User: My target is a bacterial integron gene cassette protein, and I have a 63-residue minibinder for it.

Target sequence: MTVHITCKTDRFNLSVVGPDFINDCCFGEDFSNWLVSALSDGGVKADVICMEDYGWANHAEYAGNSYLMSVASTPDEDPARPNFGEWHVLLERNRTFMQKLLGQNKGSSSDPIVGKVVGALQGAGFADVRVEP

Starting binder: MRKRDFNYKGFDPETSETMYLNVMETYLEFLERKGETSKIAKRQYERLKEAYDEVAEEKRRRQ

A model of the two together, with the target as the first chain:
């Protein structure tokens, strides 16, 4: 199960396509670096993995579980605020083959790492922090 | 075209592939809220779907 956490902010780049982008939509390096640092300060082992076609992939470990933590975004397309937009943090718990086969350890919106991500986003003052149903 | 690799940092390929699908869904939900007039969200969806389709095609060739 993938947990979706969203917020809105203008603090990161959503307007200038970098020379290393896979395509013209791969924002999130700055967001990912910030998030990994904020989570590490909160006791979550986290690090950046790589750019992806949707944005950036990151790794996180917390409370005995490991997660793919992806960062994606959609700008609001407001010319007065070129860096304002929605940011999405998507968490998928890494499961062993046997756990998947037996339907075990799927993760949920109550996963303790979710509170850490929400807390980091809220602590930064980002708007509309929510966990999607 | 760049070859994608869903096997990074000890994650299985299904986990990474599922993430592409989940991000595509966020773009579609954004477009639903905006009435499908967002040019950027449409382009984001198209770029990601193209990448996902390339990986799916390569996976079929290897099976």
């Amino acid at each position: 199960m993938t947990v979706h956490i969203t917020c809105k902010t203008d603090r990161f780049n959503l307007s200038v396509v970098g020379p290393d982008f896979i395509n013209d939509c791969c924002f999130g390096e700055d967001f990912s670096n910030w998030l990994v640092s904020a989570l590490s300060d909160g006791g979550v082992k986290a690090d950046v993995i790589c750019m992806e076609d949707y944005g950036w992939a990151n790794h996180a470990e917390y409370a005995g579980n490991s997660y793919l933590m992806s960062v994606a975004s959609t700008p609001d397309e407001d010319p007065a605020r070129p860096n304002f937009g929605e940011w999405h943090v998507l968490l998928e718990r890494n499961r062993t083959f046997m756990q998947k086969l037996l339907g075990q350890n799927k993760g949920s919106s109550s996963d303790p790492i979710v509170g850490k991500v929400v807390g980091a986003l809220q602590g930064a003052g980002f708007a509309d922090v929510r966990v999607e149903p | 075209m760049r070859k994608r690799d869903f096997n990074y940092k000890g994650f299985d390929p299904e986990t990474s592939e599922t993430m592409y699908l989940n991000v595509m869904e966020t773009y579609l939900e954004f477009l639903e809220r905006k009435g499908e007039t967002s040019k950027i969200a449409k382009r984001q969806y198209e770029r990601l779907k193209e990448a996902y389709d390339e990986v799916a095609e390569e996976k079929r060739r290897r099976q």

What is the site like?

Reply: It is mostly a face of β-strands. The target's Tyr54, Leu68, Ala72 and Leu90 offer nonpolar surface, while its loops carry the acidic Asp24, Glu52, Asp53 and Glu77. The binder covers this with two helices and an N-terminal loop. Every structure and binding effect here is a computational prediction, not a measurement.

User: Gly10, in that binder loop, makes a backbone hydrogen bond to target Asn94. Would G10N be a step backward?

Reply: No, the prediction is more like standing still. Asn10 lies against target Ile49 and Cys50, but binder Tyr8 loses both, so the changes may cancel. The starting design remains the parent, the best so far, on which each mutation is made.

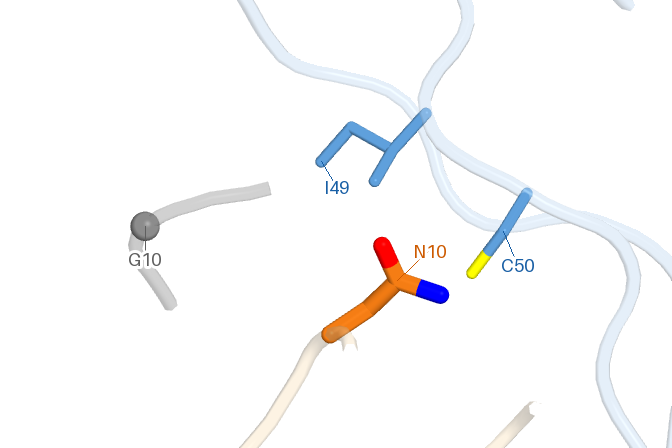
G10N beside target Ile49 and Cys50, with the old side chain gray, the new one orange and target residues blue. Each close-up shows one of several predicted models, with close polar atoms joined by dashes; the text goes by what most predictions agree on, which may be fewer bonds.

User: Phe30, in the binder's first helix, rests on target Thr74 and Glu86. Is F30L a gain-of-affinity mutation?

Reply: No, it reduces predicted affinity. Leu30 keeps Thr74 but not Glu86, and binder Arg33 loses its salt bridge to that glutamate. Leucine probably cannot cover what the broad ring does, so Phe30 stays.

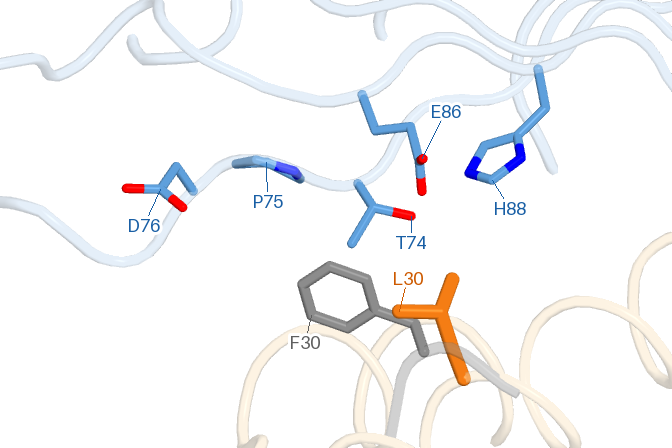
F30L with target Thr74, Glu86 and His88.

User: Binder Lys9, in the loop, has no stable partner. Would you keep K9R or drop it?

Reply: Either way; modelled binding doesn't shift. Arg9 forms a salt bridge with target Asp47, perhaps too exposed to water to add much. The parent keeps lysine.

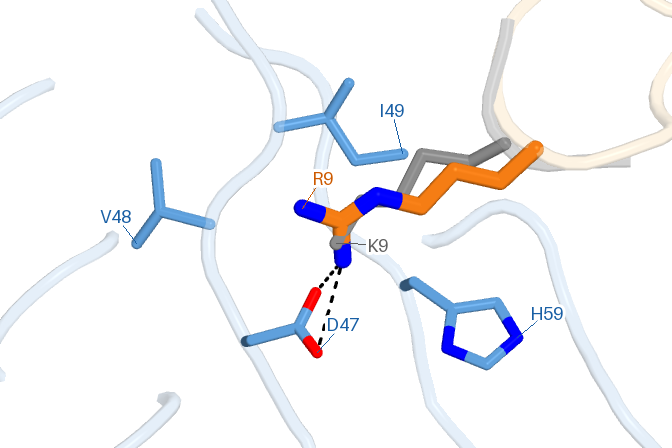
K9R with target Asp47, Ile49 and His59.

User: Binder Tyr8 touches target Ile49, Cys50, Ala57 and Leu68, and hydrogen-bonds to Glu52. Briefly: Y8K and binding?

Reply: It is predicted to impair it. Lys8 touches Cys50 and pairs with Glu52, but leaves the rest of the patch. A salt bridge seems poor compensation for an aromatic ring here, and the mutation is dropped.

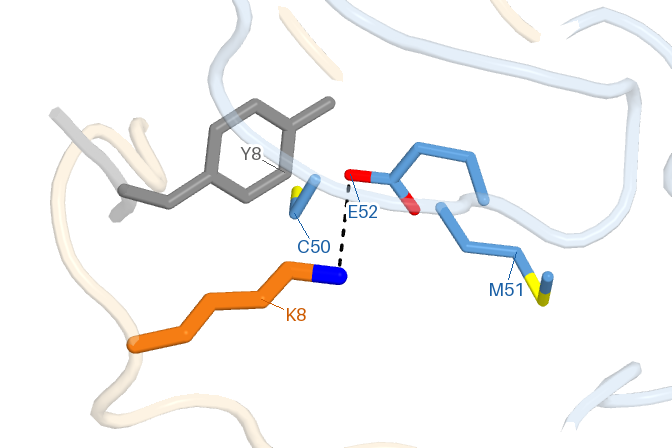
Y8K with target Cys50, Met51 and Glu52.

User: Is it true, as my colleague thinks, that Y8W at the same position binds more poorly than the parent?

Reply: No, computed binding is comparable. Trp8 rests only on target Glu52, so lost contacts alone cannot explain the lysine result. A large, uncharged ring may be what matters. Tyr8 stays.

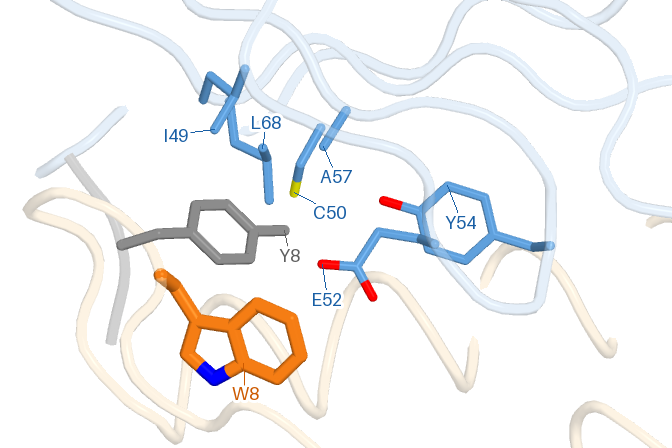
Y8W with target Ile49, Cys50, Glu52 and Leu68.

User: Back to binder Phe30, over target Thr74 and Glu86. Is F30M likely to strengthen binding?

Reply: No, it is expected to weaken it. Like leucine, Met30 retains only Thr74. That suggests the flat ring supplies something hydrophobicity alone does not, and the parent keeps it.

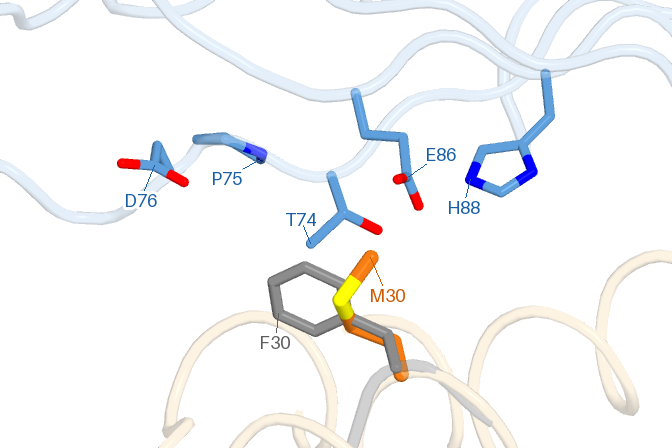
F30M with target Thr74, Glu86 and His88.

User: Lys39, in the binder's second helix, just grazes target Glu77. Would K39P be a step backward?

Reply: No, predicted binding stands still. Pro39 sits against Glu77. Proline is often tolerated at the start of a helix, which may apply here, but it is not carried forward.

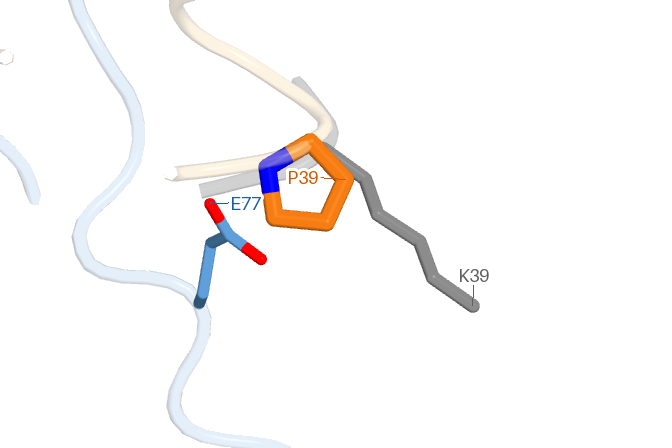
K39P with target Glu77.

User: Binder Asn22, in the first helix, touches and hydrogen-bonds to target Thr2. Does N22S gain affinity?

Reply: No, computed affinity is unchanged. Ser22 makes both interactions, so a small hydroxyl apparently does the amide's job. Asn22 stays.

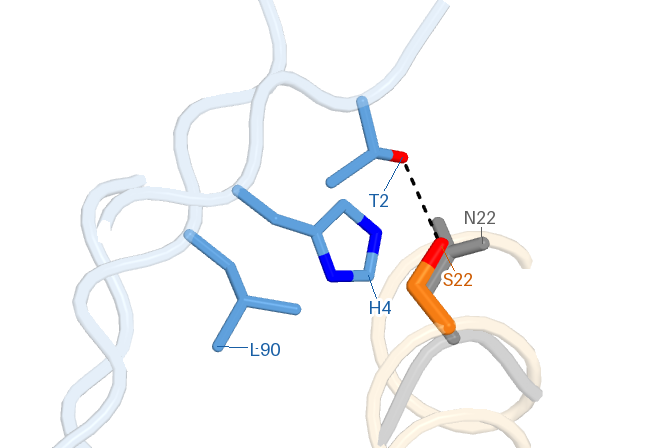
N22S with target Thr2, His4 and Leu90.

User: Binder Glu50, in the second helix, makes no lasting target contact. Would you keep E50K or drop it?

Reply: Keep it; predicted binding improves, and this design becomes the parent. Lys50 has no steady partner either. Elsewhere, binder Arg4 gains a salt bridge to target Glu52, and binder Asp12 and Thr15 gain hydrogen bonds to target Asn94, though binder Tyr20 loses its bond to Glu52. Local contacts don't explain the gain; a more positive binder may simply suit this acidic site.

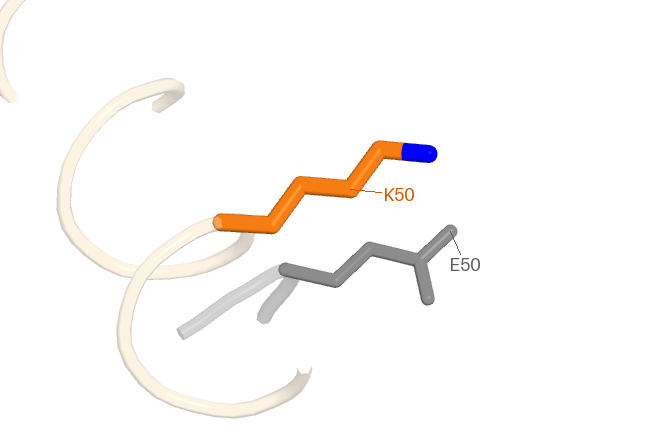
E50K, with no target residue near enough to draw.

User: Binder Arg2 touches target Ile22 in the starting design but has no regular partner in this parent. Briefly: R2N and binding?

Reply: No predicted effect. Asn2 is also unengaged, and the bridge from binder Arg4 to target Glu52 disappears at no evident cost. The parent is unchanged.

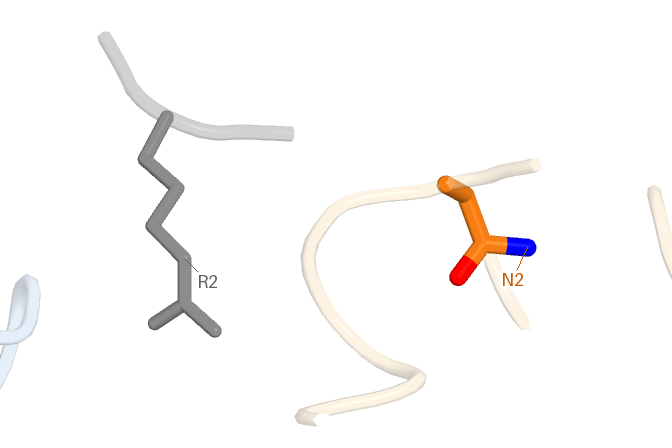
R2N, with no target residue close enough to show.

User: My colleague thinks R2M, replacing that same free loop arginine, binds more poorly than the parent. Is that so?

Reply: No, modelled binding is comparable. Met2 finds no stable contact, suggesting that this end of the chain contributes little in this pose. Arg2 stays.

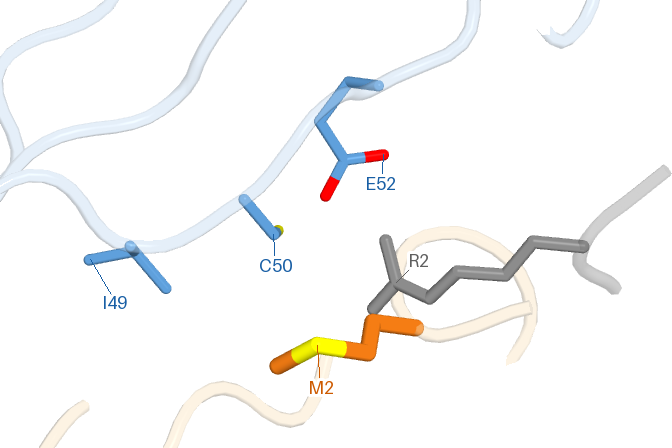
R2M with target Ile49, Cys50 and Glu52.

User: Binder Thr18, in the first helix, only brushes target Thr2 and Glu92. Is T18I likely to strengthen binding?

Reply: No, it is predicted to be neutral. Ile18 leans on Glu92, but a nonpolar group probably earns little against a charged one. It is not adopted.

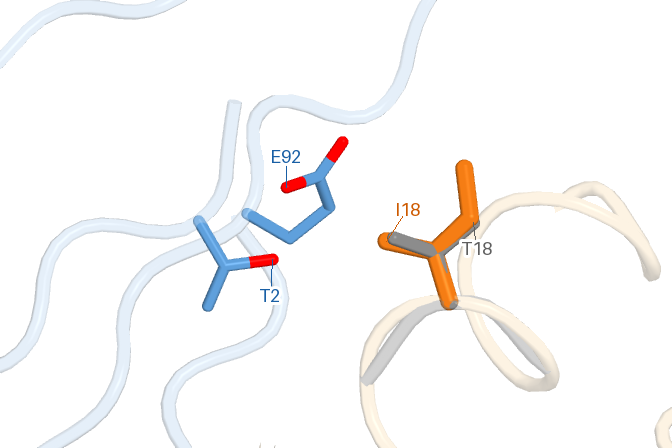
T18I with target Thr2 and Glu92.

User: Binder Gly10 still has its backbone bond to target Asn94. Would G10T be a step backward?

Reply: Yes, predicted binding worsens. Thr10 touches target Cys50, the binder shifts, and its Arg4 and Tyr8 lose their hold on target Glu52. Since asparagine is tolerated, the trouble may be threonine's branching next to the backbone, which restricts the loop's shape. Gly10 stays.

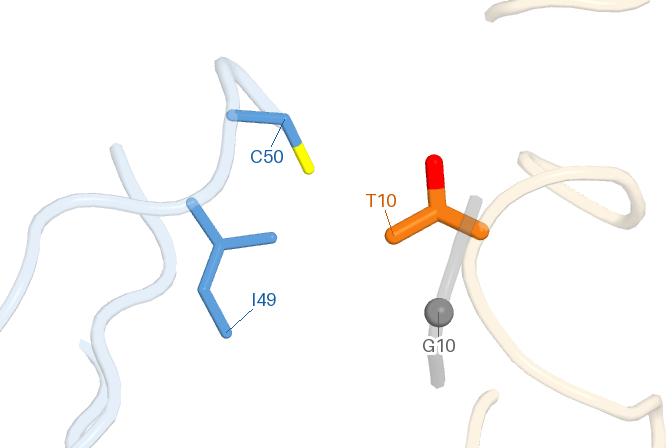
G10T with target Ile49 and Cys50.

User: Binder Tyr27, in the first helix, hydrogen-bonds to the backbone of target Ser73 in this parent. Is Y27M a gain-of-affinity mutation?

Reply: Yes, computed affinity improves. Met27 settles against target Ala72, His88 and Leu90, where a flexible, nonpolar chain plausibly fits better than tyrosine with its hydroxyl. The binder also repositions: its Arg2 gains a salt bridge to target Asp53, while its Gly10 and Asp12 release target Asn94. This design becomes the parent, with E50K retained.

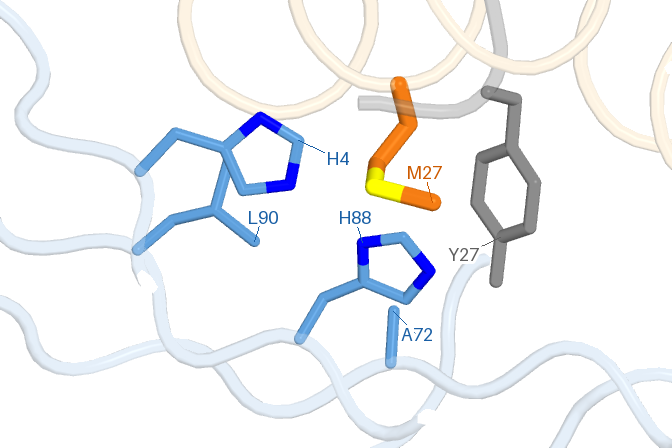
Y27M with target Ala72, His88 and Leu90.

User: Binder Arg2 now touches target Ile22 and pairs with Glu52 and Asp53. Would you keep R2Y or drop it?

Reply: Either way; expected binding doesn't shift. Tyr2 holds no steady contact, so those salt bridges appear dispensable, perhaps because the chain end is mobile. The parent keeps arginine.

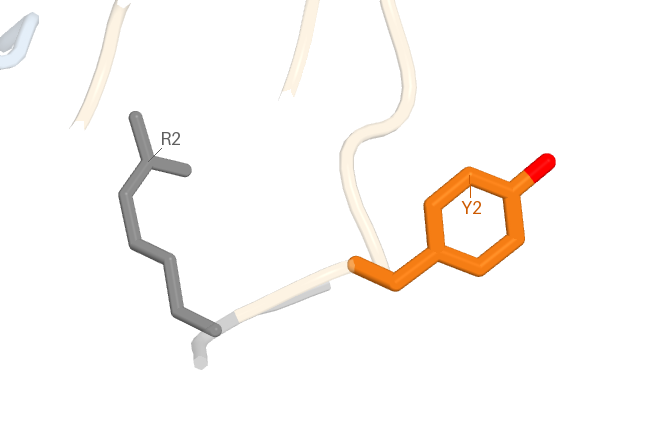
R2Y, with no target residue within drawing range.

User: Binder Met27 sits on target Ala72, His88 and Leu90. Briefly: M27F and binding?

Reply: No effect in the predictions. Phe27 keeps Ala72 and His88 and trades Leu90 for target Tyr54. A ring evidently fits, which suggests that nonpolar packing matters more than methionine's particular shape. Met27 stays.

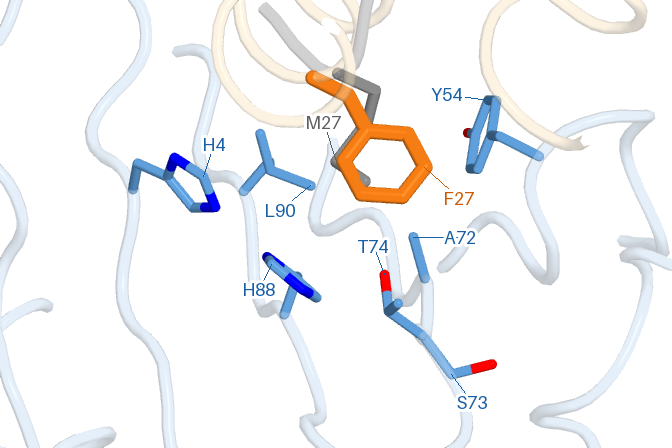
M27F with target Tyr54, Ala72, His88 and Leu90.

User: Binder Leu48, in the second helix, lies against target Asp53 and Tyr54. My colleague expects L48Y to bind more poorly than the parent. Is that true?

Reply: No, predicted binding is similar. Tyr48 touches target Cys25 and Tyr54 and hydrogen-bonds to the latter's backbone. However, binder Tyr20 and Met24 lose their packing against Asp53, which may offset the gain. Leu48 stays.

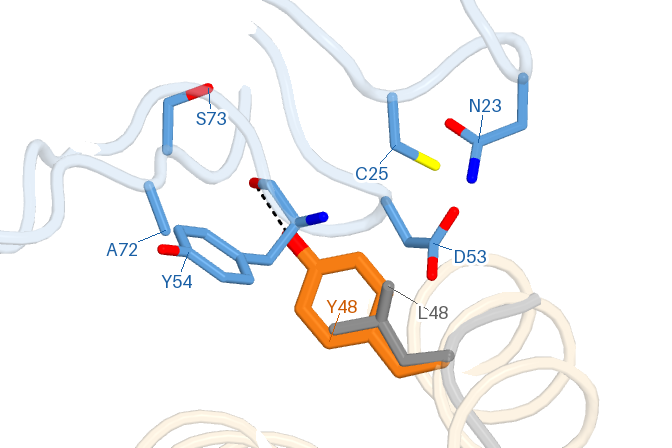
L48Y with target Cys25, Asp53 and Tyr54.

User: Binder Tyr20, in the first helix, covers target Glu52, Asp53 and Tyr54, with a hydrogen bond to Asp53. Is Y20Q likely to strengthen binding?

Reply: No, it is modelled as neutral. Gln20 hydrogen-bonds to Tyr54 and touches both it and target Leu68, while binder Phe6 reaches Glu52. These contacts may make up for the missing ring. The parent is unchanged.

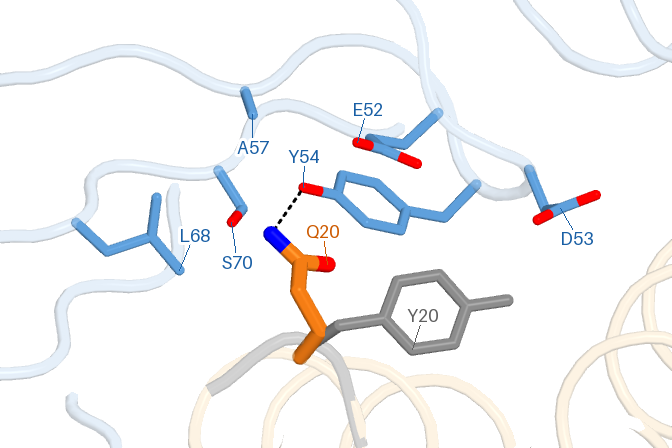
Y20Q with target Glu52, Asp53, Tyr54 and Leu68.

User: Binder Ala51, in the second helix, touches target Asp53. Would A51M be a step backward?

Reply: No, computed binding stays about level. Met51 still meets only Asp53, so the extra nonpolar length seems to find nothing useful. It is not carried forward.

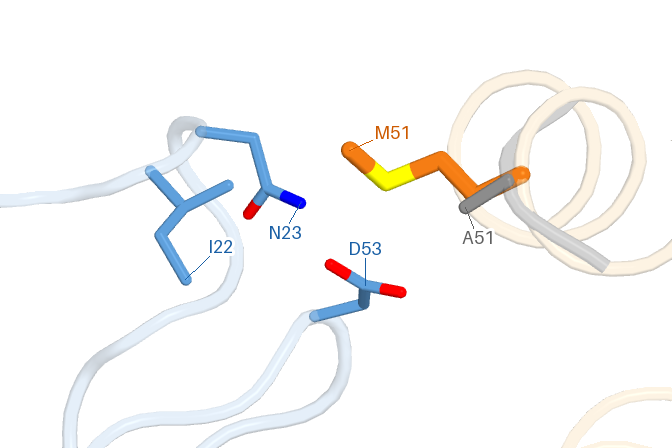
A51M with target Ile22, Asn23 and Asp53.

User: Which design comes out best overall?

Reply: The one carrying E50K and Y27M, which is predicted to bind far better than the starting design.

Its sequence: MRKRDFNYKGFDPETSETMYLNVMETMLEFLERKGETSKIAKRQYERLKKAYDEVAEEKRRRQ

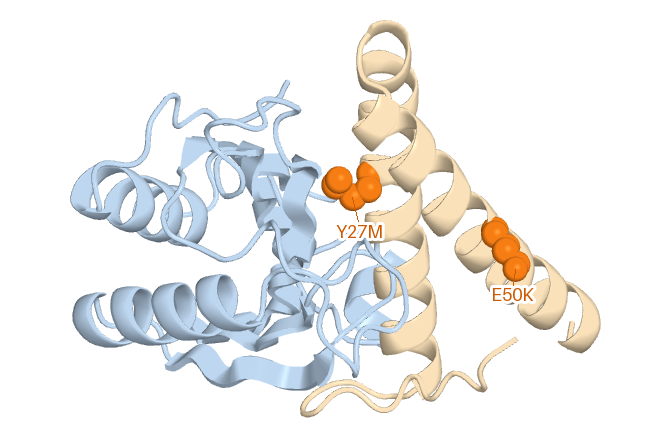
The whole final complex, with the target pale blue, the binder pale orange and the E50K and Y27M side chains as orange spheres.

User: What does this target want from a binder?

Reply: The predictions favor nonpolar side chains from the first helix lying across the strands. Binder position 27 does well with methionine or phenylalanine against target Ala72 and His88, flanked by binder Met19, Val23 and Thr26. Position 30 prefers phenylalanine to leucine or methionine, although that comparison precedes the shift that puts it on target His4 and His88.

In the binder's loop, they favor an aromatic residue at 8 over lysine, and glycine or asparagine at 10 over threonine. Binder Phe11 covers target His59, Tyr67 and Leu68, though no mutation probes its importance.

Positive charge appears to suit the acidic rim. Binder Arg4 pairs with target Asp53, binder Arg43 and Arg47 pair with target Asp24, and lysine is favored over glutamate at binder position 50 even without a steady contact. The substitutions tried at binder positions 2, 9, 18, 20, 22, 39, 48 and 51 change little, so an extra salt bridge or a larger side chain is not enough by itself. What the predictions discourage is removing the rings at 8 and 30, or putting a β-branched residue such as threonine at 10.